An asparagine on a strand of the Klebsiella pilus assembly protein PilZ marks the spot where the CDR2 and CDR3 loops of this nanobody meet their target. All structures here are predictions, and each mutation's effect comes from comparing computed interfaces, not from experiment.

Target: MVQRRRDPRFRLRHEHEFFCHGRHKNGENYLFEIKDISDGGCALMTRSPNLKFLSHNAILKNAILALAEYGEITVDLVIKNVVMVTLDDNEKSDSYYQISCQFKFRHLDNKKRIEKVLLDLIMEAKRKKRV

Starting nanobody: QVQLVESGGGLAQAGGSLRLSCAASGRTLSRNAMAWFRQPPGKEREFVAAGLFSLGKTYYADSVKGRFTISRDNAKNTVYLQMNSLKPEDTAVYYCAADLFGSIESPDDYRYWGQGTQVTVSS

Predicted starting complex, target first:
């Protein structure tokens, strides 16, 4: 579920290198790139729809958000929506699936850590605009 | 556009070693993961090893753990597979893959592939 205005999403750029990885209960290890992040959720990217555990309201338990210099944060992800995004007309090789996820925190400390990461990202973006 | 070119294959004796290289040219989209797969004669392509190098994590198929090591030279934009203690069962065409978004062990989840290099291990 997309949060309302008070949970703004921060769109990540290539240089941020934020990933979501983990091991699903079916034994598969996975890696997704994080496209945006808020204190309530994130959007992930995949190029393959073959991961059947991405159905609506499925839960990725103990998913790891690898937030580069900010470290790793463990969270449960509730899958809300999967939408195909096409970068070019007619070429599916440039398509990807965007996965909208809600966070479900097992530990309140991890929620606070995400809020701090978001604040730092916003402040860094403001400093870059001054030059 | 990303092009992957494997090299370093050839004939080895059981117990020997080989080092495979995978050079990426053009703009690399593989910052998140690069992997090695292999296709033994008459079998389907199978996972060998993957590196999530920006995360400092590596993954290996059980059949190669302790014998094979995946590594990367960032300066040369090259990924390596060091293969030690080779066995005849390691005989296969080895493929480099890049640009993973999904299951690390699934070949369907990698966008770019090299053309393969033959490794043959004799008794």
């Amino acid at each position: 579920m997309v949060q309302r205005r008070r949970d703004p999403r921060f769109r990540l750029r290539h240089e941020h290198e934020f990933f979501c990885h983990g091991r699903h209960k079916n034994g598969e290890n996975y890696l997704f790139e994080i496209k945006d992040i808020s204190d309530g959720g994130c959007a992930l990217m995949t190029r393959s729809p073959n991961l059947k555990f991405l159905s609506h309201n499925a839960i990725l338990k103990n998913a790891i958000l690898a937030l580069a210099e900010y470290g790793e944060i463990t969270v449960d992800l509730v899958i809300k929506n999967v939408v195909m995004v096409t970068l070019d007309d007619n070429e599916k090789s440039d398509s990807y699936y965007q996965i909208s996820c809600q966070f479900k925190f097992r530990h309140l400390d991890n929620k606070k850590r995400i809020e701090k990461v978001l604040l730092d990202l916003i402040m860094e973006a403001k400093r870059k605009k001054r030059v | 556009q990303v092009q992957l070119v494997e090299s370093g294959g050839g004939l080895a004796q059981a117990g020997g070693s080989l080092r495979l290289s995978c050079a990426a040219s053009g703009r690399t989209l593989s910052r998140n993961a690069m992997a090695w797969f292999r296709q033994p004669p008459g079998k389907e392509r199978e996972f060998v090893a993957a590196g999530l190098f920006s995360l400092g994590k590596t993954y290996y198929a059980d059949s190669v753990k302790g014998r094979f090591t995946i590594s990367r030279d960032n300066a040369k934009n090259t990924v390596y597979l060091q293969m030690n203690s080779l066995k005849p069962e390691d005989t296969a065409v080895y493929y480099c893959a890049a640009d993973l978004f999904g299951s690390i062990e699934s070949p369907d989840d990698y966008r770019y592939w090299g053309q393969g290099t033959q490794v043959t291990v004799s008794s």

Numbering is sequential along each chain, with no antibody scheme, making that asparagine the target's Asn29. Each variant is compared with the baseline, the best design so far.

## Arg31 and Ile104

This variant has threonine in place of Arg31 and phenylalanine in place of Ile104. In CDR1, Arg31 lies against target His14 and forms a salt bridge with Glu17. In CDR3, Ile104 pairs backbones with target Asn29 and touches Tyr30. The modelled interface deteriorates sharply, leaving no reliable binding geometry. The lost charge or the bulky ring could be responsible.

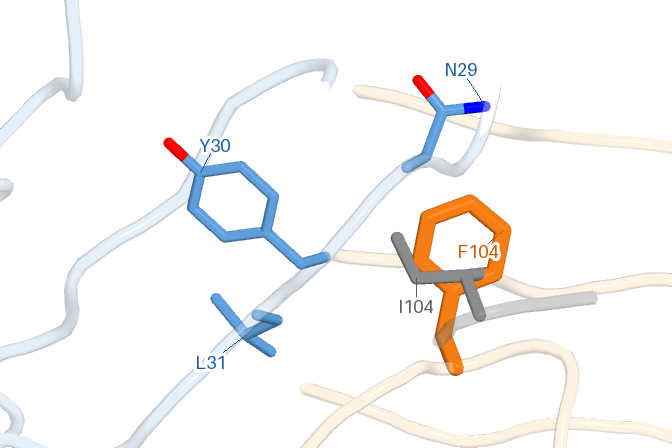
Phenylalanine in place of Ile104 near target Asn29, Tyr30 and Leu31, with the old side chain gray, the new one orange and target residues blue. Here and below, any dashes link polar atoms that lie close in one sampled model; only those that persist from model to model count as bonds in the text.

## Ser54

Alanine goes in place of Ser54, a CDR2 residue that grazes target Glu17 and Phe19. The modelled interface is essentially unchanged. Alanine makes no lasting contact, so the hydroxyl probably contributes little.

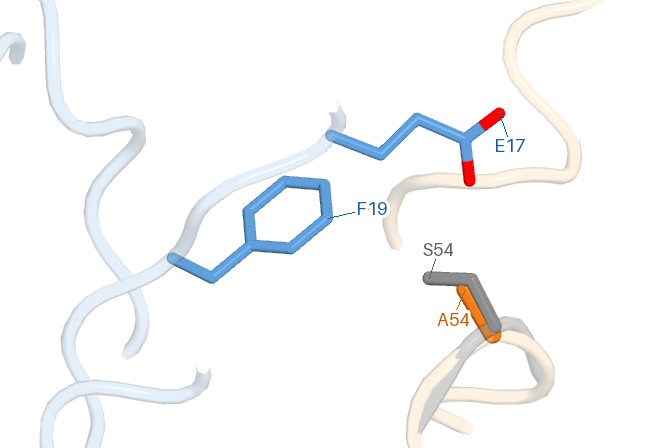
Alanine in place of Ser54, with target Glu17 and Phe19.

## Aspartate at 105

Next comes aspartate in place of Glu105, which hydrogen-bonds to target Asn29 from CDR3 and rests against it. The modelled interface deteriorates severely, and the nanobody's placement becomes uncertain. Aspartate keeps the charge but is one carbon shorter, suggesting that reach matters.

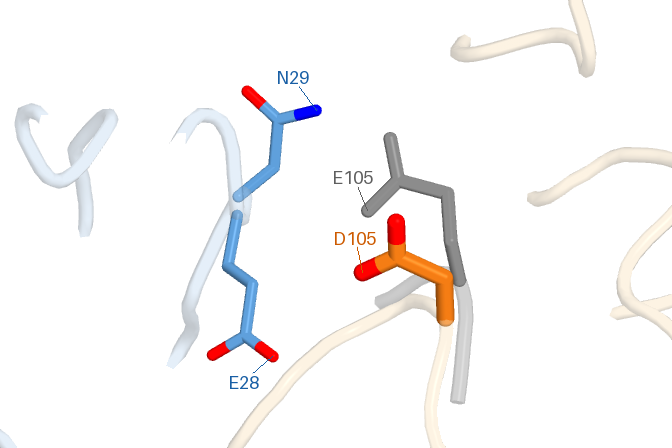
Aspartate in place of Glu105, with target Glu28 and Asn29.

## Lysine at 105

Lysine in place of Glu105 alters the same contact with target Asn29. Again the modelled interface deteriorates greatly, with no dependable arrangement. Lysine is long enough, but its positive tip cannot accept a hydrogen bond, which may be what Asn29 needs.

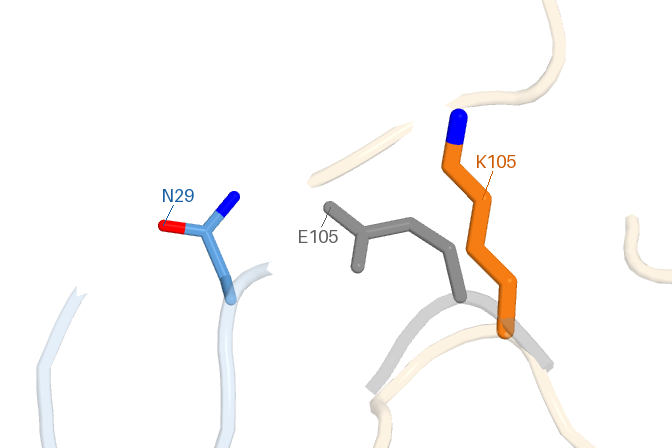
Lysine in place of Glu105, with target Asn29.

## Arg31 and Ile104 revisited

Here asparagine in place of Arg31 accompanies tyrosine in place of Ile104, affecting the contacts with target His14, Glu17, Asn29 and Tyr30. A large deterioration of the modelled interface follows, and no convincing complex emerges. Both variants at this pair remove the arginine and add a ring, so the causes remain entangled.

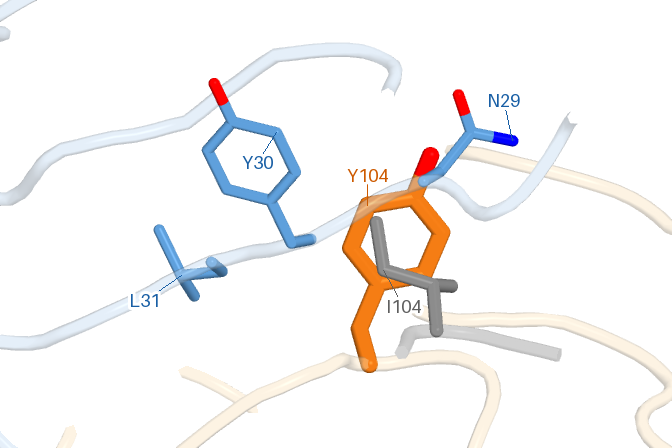
Tyrosine in place of Ile104, with target Asn29, Tyr30 and Leu31.

## Gly102 and Asp108

CDR3 receives proline in place of Gly102 and phenylalanine in place of Asp108. The glycine makes a backbone hydrogen bond with target Leu31, while the aspartate only brushes Ser48. The modelled interface deteriorates badly, and the nanobody has no clear position. Proline lacks an amide hydrogen and restricts the backbone, so it plausibly disrupts the pairing, though phenylalanine may contribute.

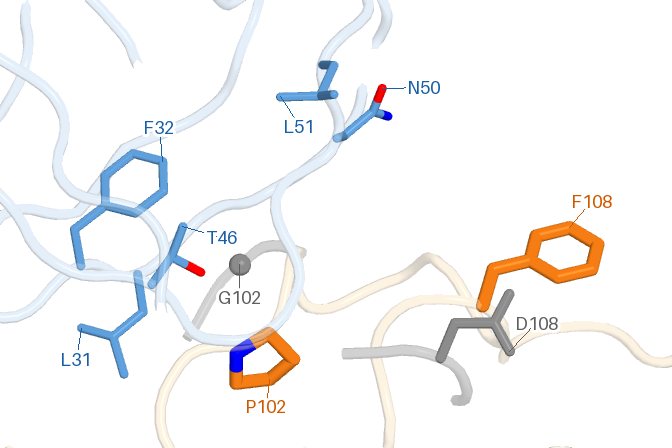
Proline in place of Gly102 and phenylalanine in place of Asp108, with target Leu31, Phe32, Thr46, Asn50 and Leu51.

## Ala33 and Asp109

This variant puts leucine in place of Ala33, which skims target Leu31 from CDR1, and arginine in place of Asp109, which hydrogen-bonds to target Ser48 from CDR3. The modelled interface deteriorates steeply, without a trustworthy fit. Leucine may crowd its surroundings, or arginine may forfeit the hydrogen bond and repel target Arg47.

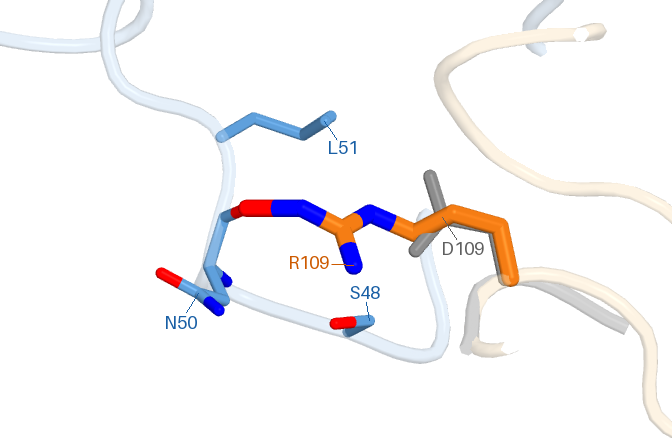
Arginine in place of Asp109, with target Ser48, Asn50 and Leu51.

## Asn32 and Phe101

The mutations are aspartate in place of Asn32 and tyrosine in place of Phe101. Asn32, in CDR1, lightly touches target Phe19 and Leu31. Phe101, in CDR3, lies against target Glu33, Met45, Thr46 and Arg47, with a backbone hydrogen bond to Thr46. The modelled interface holds about level. Asp32 makes no stable contact, while Tyr101 adds hydrogen bonds to target Glu33 and the Arg47 backbone and reaches Phe32. These extra contacts bring the pair no evident gain.

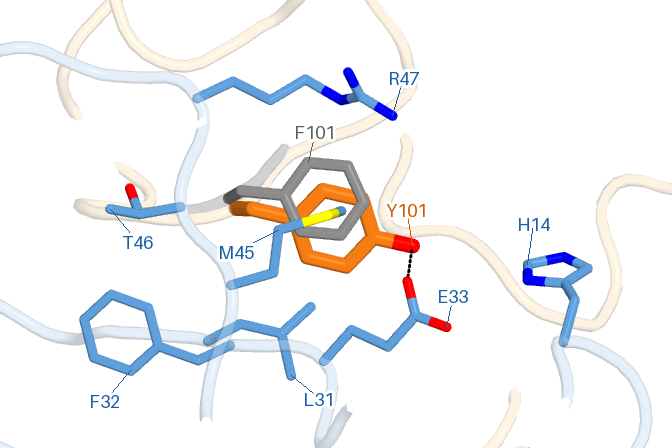
Tyrosine in place of Phe101, with target His14, Leu31, Phe32, Glu33, Met45, Thr46 and Arg47.

## Ser103

Valine goes in place of Ser103, a CDR3 residue in marginal contact with target Glu28, Asn29 and Tyr30. The modelled interface improves, and this variant becomes the baseline. Valine settles against target Glu28 and Phe53. Its branched, nonpolar side chain probably fills space that serine leaves open, and may favor the extended backbone through which its neighbors pair with the target strand.

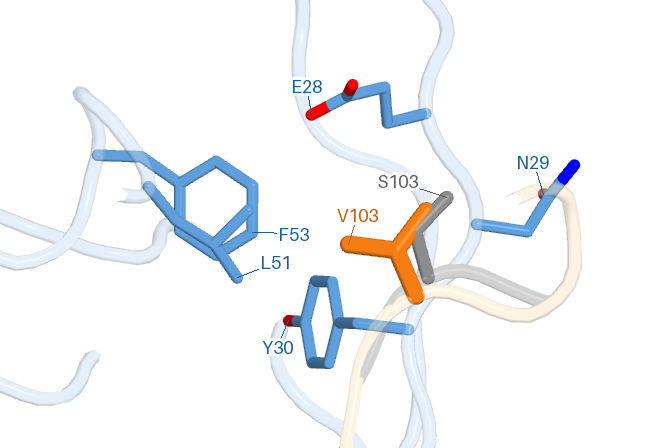
Valine in place of Ser103, with target Glu28, Asn29, Tyr30, Leu51 and Phe53.

## Leu52 and Ile104

The Val103 baseline receives asparagine in place of Leu52, which touches target Leu31 from CDR2, and leucine in place of Ile104, the backbone partner of target Asn29. The modelled interface deteriorates. Both new residues keep these contacts, and Leu104 also reaches target Tyr30, so the contacts alone offer no explanation. A polar amide may suit Leu31 poorly, or isoleucine's branching may matter.

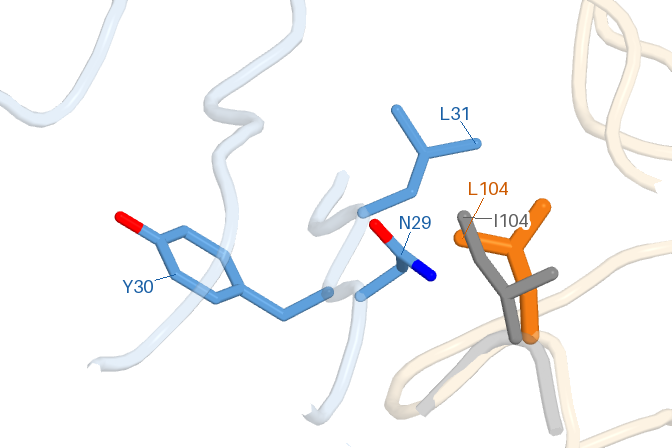
Leucine in place of Ile104, with target Asn29, Tyr30 and Leu31.

## Leu55 and Glu105

Serine in place of Leu55 joins lysine in place of Glu105. Leu55, in CDR2, rests on target His21, and Glu105 now hydrogen-bonds to both the side chain and backbone of target Asn29. The result is a deterioration of the modelled interface. Ser55 still touches His21, joined by the nanobody's Leu52, but Lys105 has no consistent partner. Given lysine's earlier result, the lost bonds to Asn29 are the likelier cause.

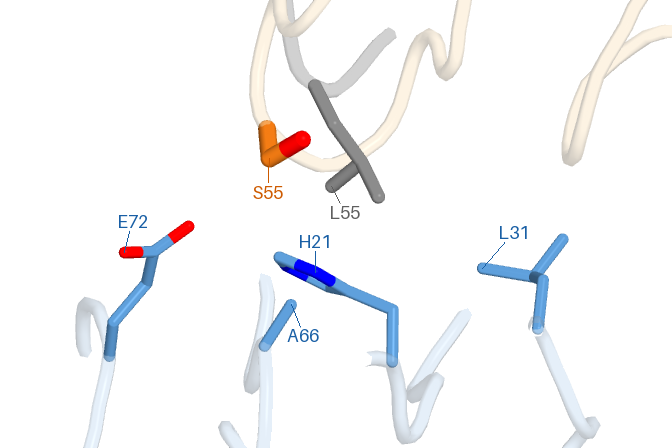
Serine in place of Leu55, with target His21, Leu31, Ala66 and Glu72.

## Phe101 and Asp108

This variant combines tyrosine in place of Phe101, which lies along target Met45, Thr46 and Arg47, with tryptophan in place of Asp108, which scarcely meets Arg47. The modelled interface changes little. Tyr101 hydrogen-bonds to target Glu33 but loses Met45 and Arg47, while Trp108 reaches Pro49. Position 108 apparently has room for a large ring, strengthening the suspicion that proline at 102 caused the earlier loss.

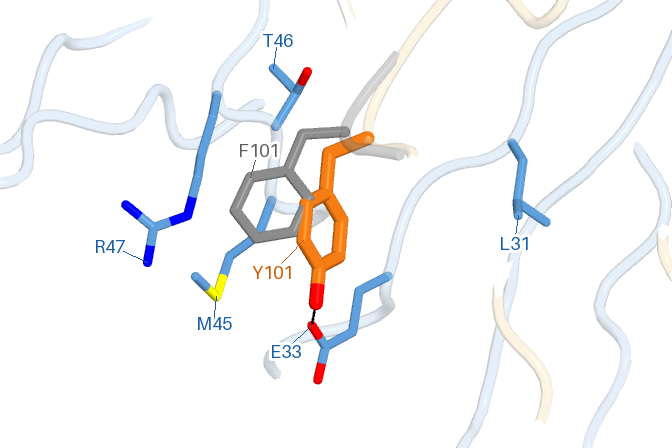
Tyrosine in place of Phe101, with target Leu31, Glu33, Met45, Thr46 and Arg47.

## Phe101 and Arg111

Tyrosine in place of Phe101 now comes with leucine in place of Arg111. The phenylalanine lies along target Met45 to Arg47, and the CDR3 arginine sits near Arg47's like charge. The modelled interface stays much the same. Tyr101 gains target Phe32 and Glu33 but loses Arg47, and Leu111 makes no persistent contact. Any relief from repulsion seems small or offset.

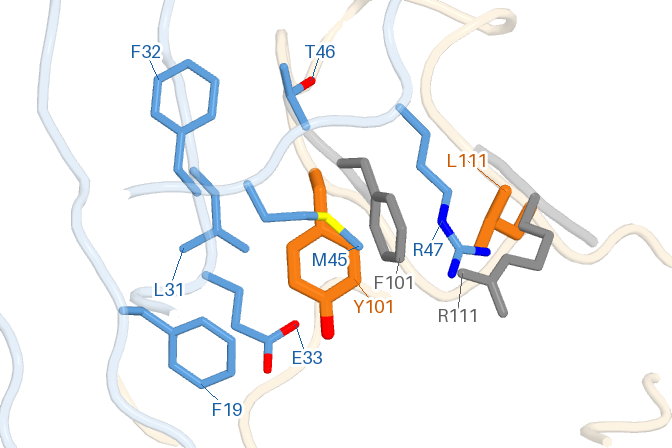
Tyrosine in place of Phe101 and leucine in place of Arg111, with target Phe19, Leu31, Phe32, Glu33, Met45, Thr46 and Arg47.

## Glutamine at 105

Glutamine goes in place of Glu105, the hydrogen-bonding partner of target Asn29. No clear change appears in the modelled interface. Glutamine keeps a hydrogen bond to Asn29, though not the one to its backbone. Together with aspartate and lysine, this suggests that an acceptor at the right length matters more than negative charge.

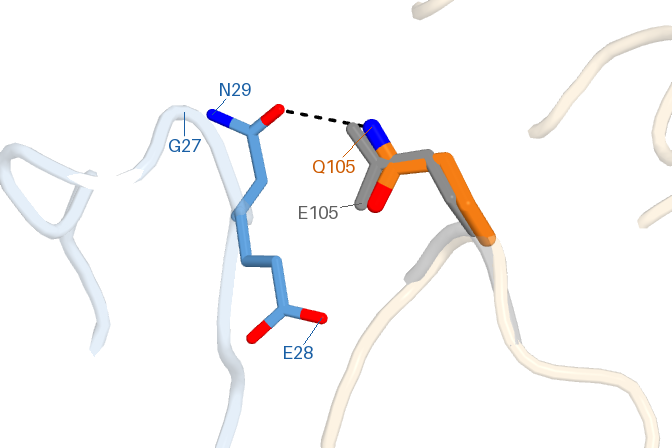
Glutamine in place of Glu105, with target Gly27, Glu28 and Asn29.

## Asn32 and Phe101 revisited

Here tyrosine in place of Asn32, which now rests on target Phe19, accompanies lysine in place of Phe101, the neighbor of target Met45, Thr46 and Arg47. The modelled interface improves, and both mutations join Val103 in the baseline.

Tyr32 has no steady partner. Lys101 forms a salt bridge with target Glu33 and keeps the ring's packing partners, despite the nearby positive charge of Arg47. Elsewhere, the nanobody's Asp99 gains a salt bridge and backbone hydrogen bond to target Arg47 while nearing the like-charged Asp94, and Val103 loses target Phe53. The new charge pairs plausibly explain the gain, but neither mutation is tested alone.

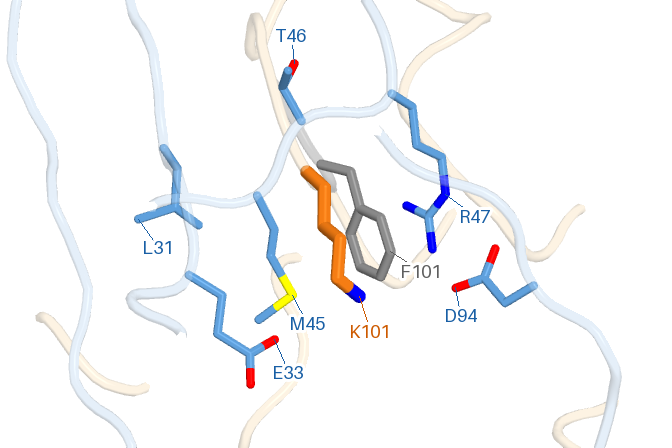
Lysine in place of Phe101, with target Leu31, Glu33, Met45, Thr46, Arg47 and Asp94.

## Tyr59

Proline goes in place of Tyr59, whose ring leans on target Asn29 from CDR2. The modelled interface deteriorates. Proline makes no regular contact, and the nanobody's Leu52 loses target Leu31, although Glu105 now lies against Asn29. Removing the ring and constraining the backbone may both unsettle CDR2.

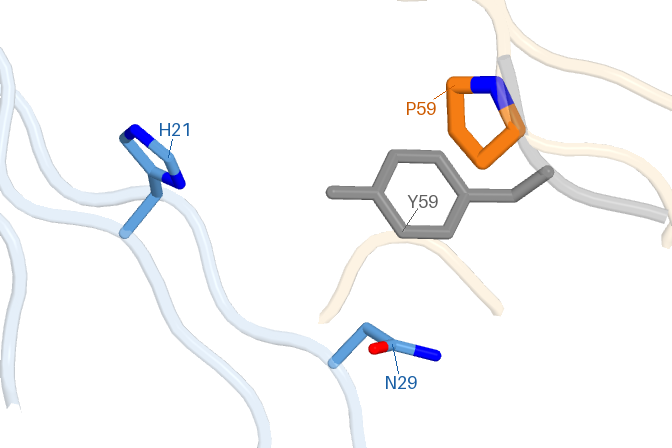
Proline in place of Tyr59, with target His21 and Asn29.

## The resulting design

The best design has tyrosine in place of Asn32, lysine in place of Phe101 and valine in place of Ser103. Its modelled interface improves greatly on the start and is predicted with moderate confidence.

Final nanobody: QVQLVESGGGLAQAGGSLRLSCAASGRTLSRYAMAWFRQPPGKEREFVAAGLFSLGKTYYADSVKGRFTISRDNAKNTVYLQMNSLKPEDTAVYYCAADLKGVIESPDDYRYWGQGTQVTVSS

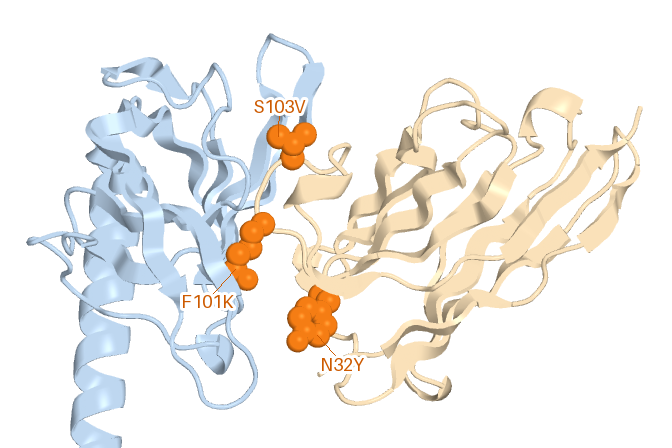
The whole final complex, with the target pale blue, the nanobody pale orange and the side chains that differ from the start as orange spheres.

## What PilZ asks of a binder

The predictions favor a CDR3 that pairs backbones with target Leu31 and Asn29 through Gly102 and Ile104. Between them, valine at 103 suits the surface by target Glu28 and Leu51. Position 105 needs the reach and hydrogen bonding of glutamate or glutamine. Lysine at 101, tested only alongside Tyr32, complements target Glu33, while Asp99 and Asp109 engage target Arg47 and Ser48.

Outside CDR3, the models support keeping Tyr59 against target Asn29 and, less certainly, Leu52 against Leu31 and Arg31 by His14 and Glu17. Nanobody positions 54, 108 and 111 appear tolerant. The clearest things to avoid are aspartate or lysine at 105 and proline at 59. Proline at 102, aromatic rings at 104, leucine at 33 and arginine at 109 are also suspect, though each appears only in a paired change.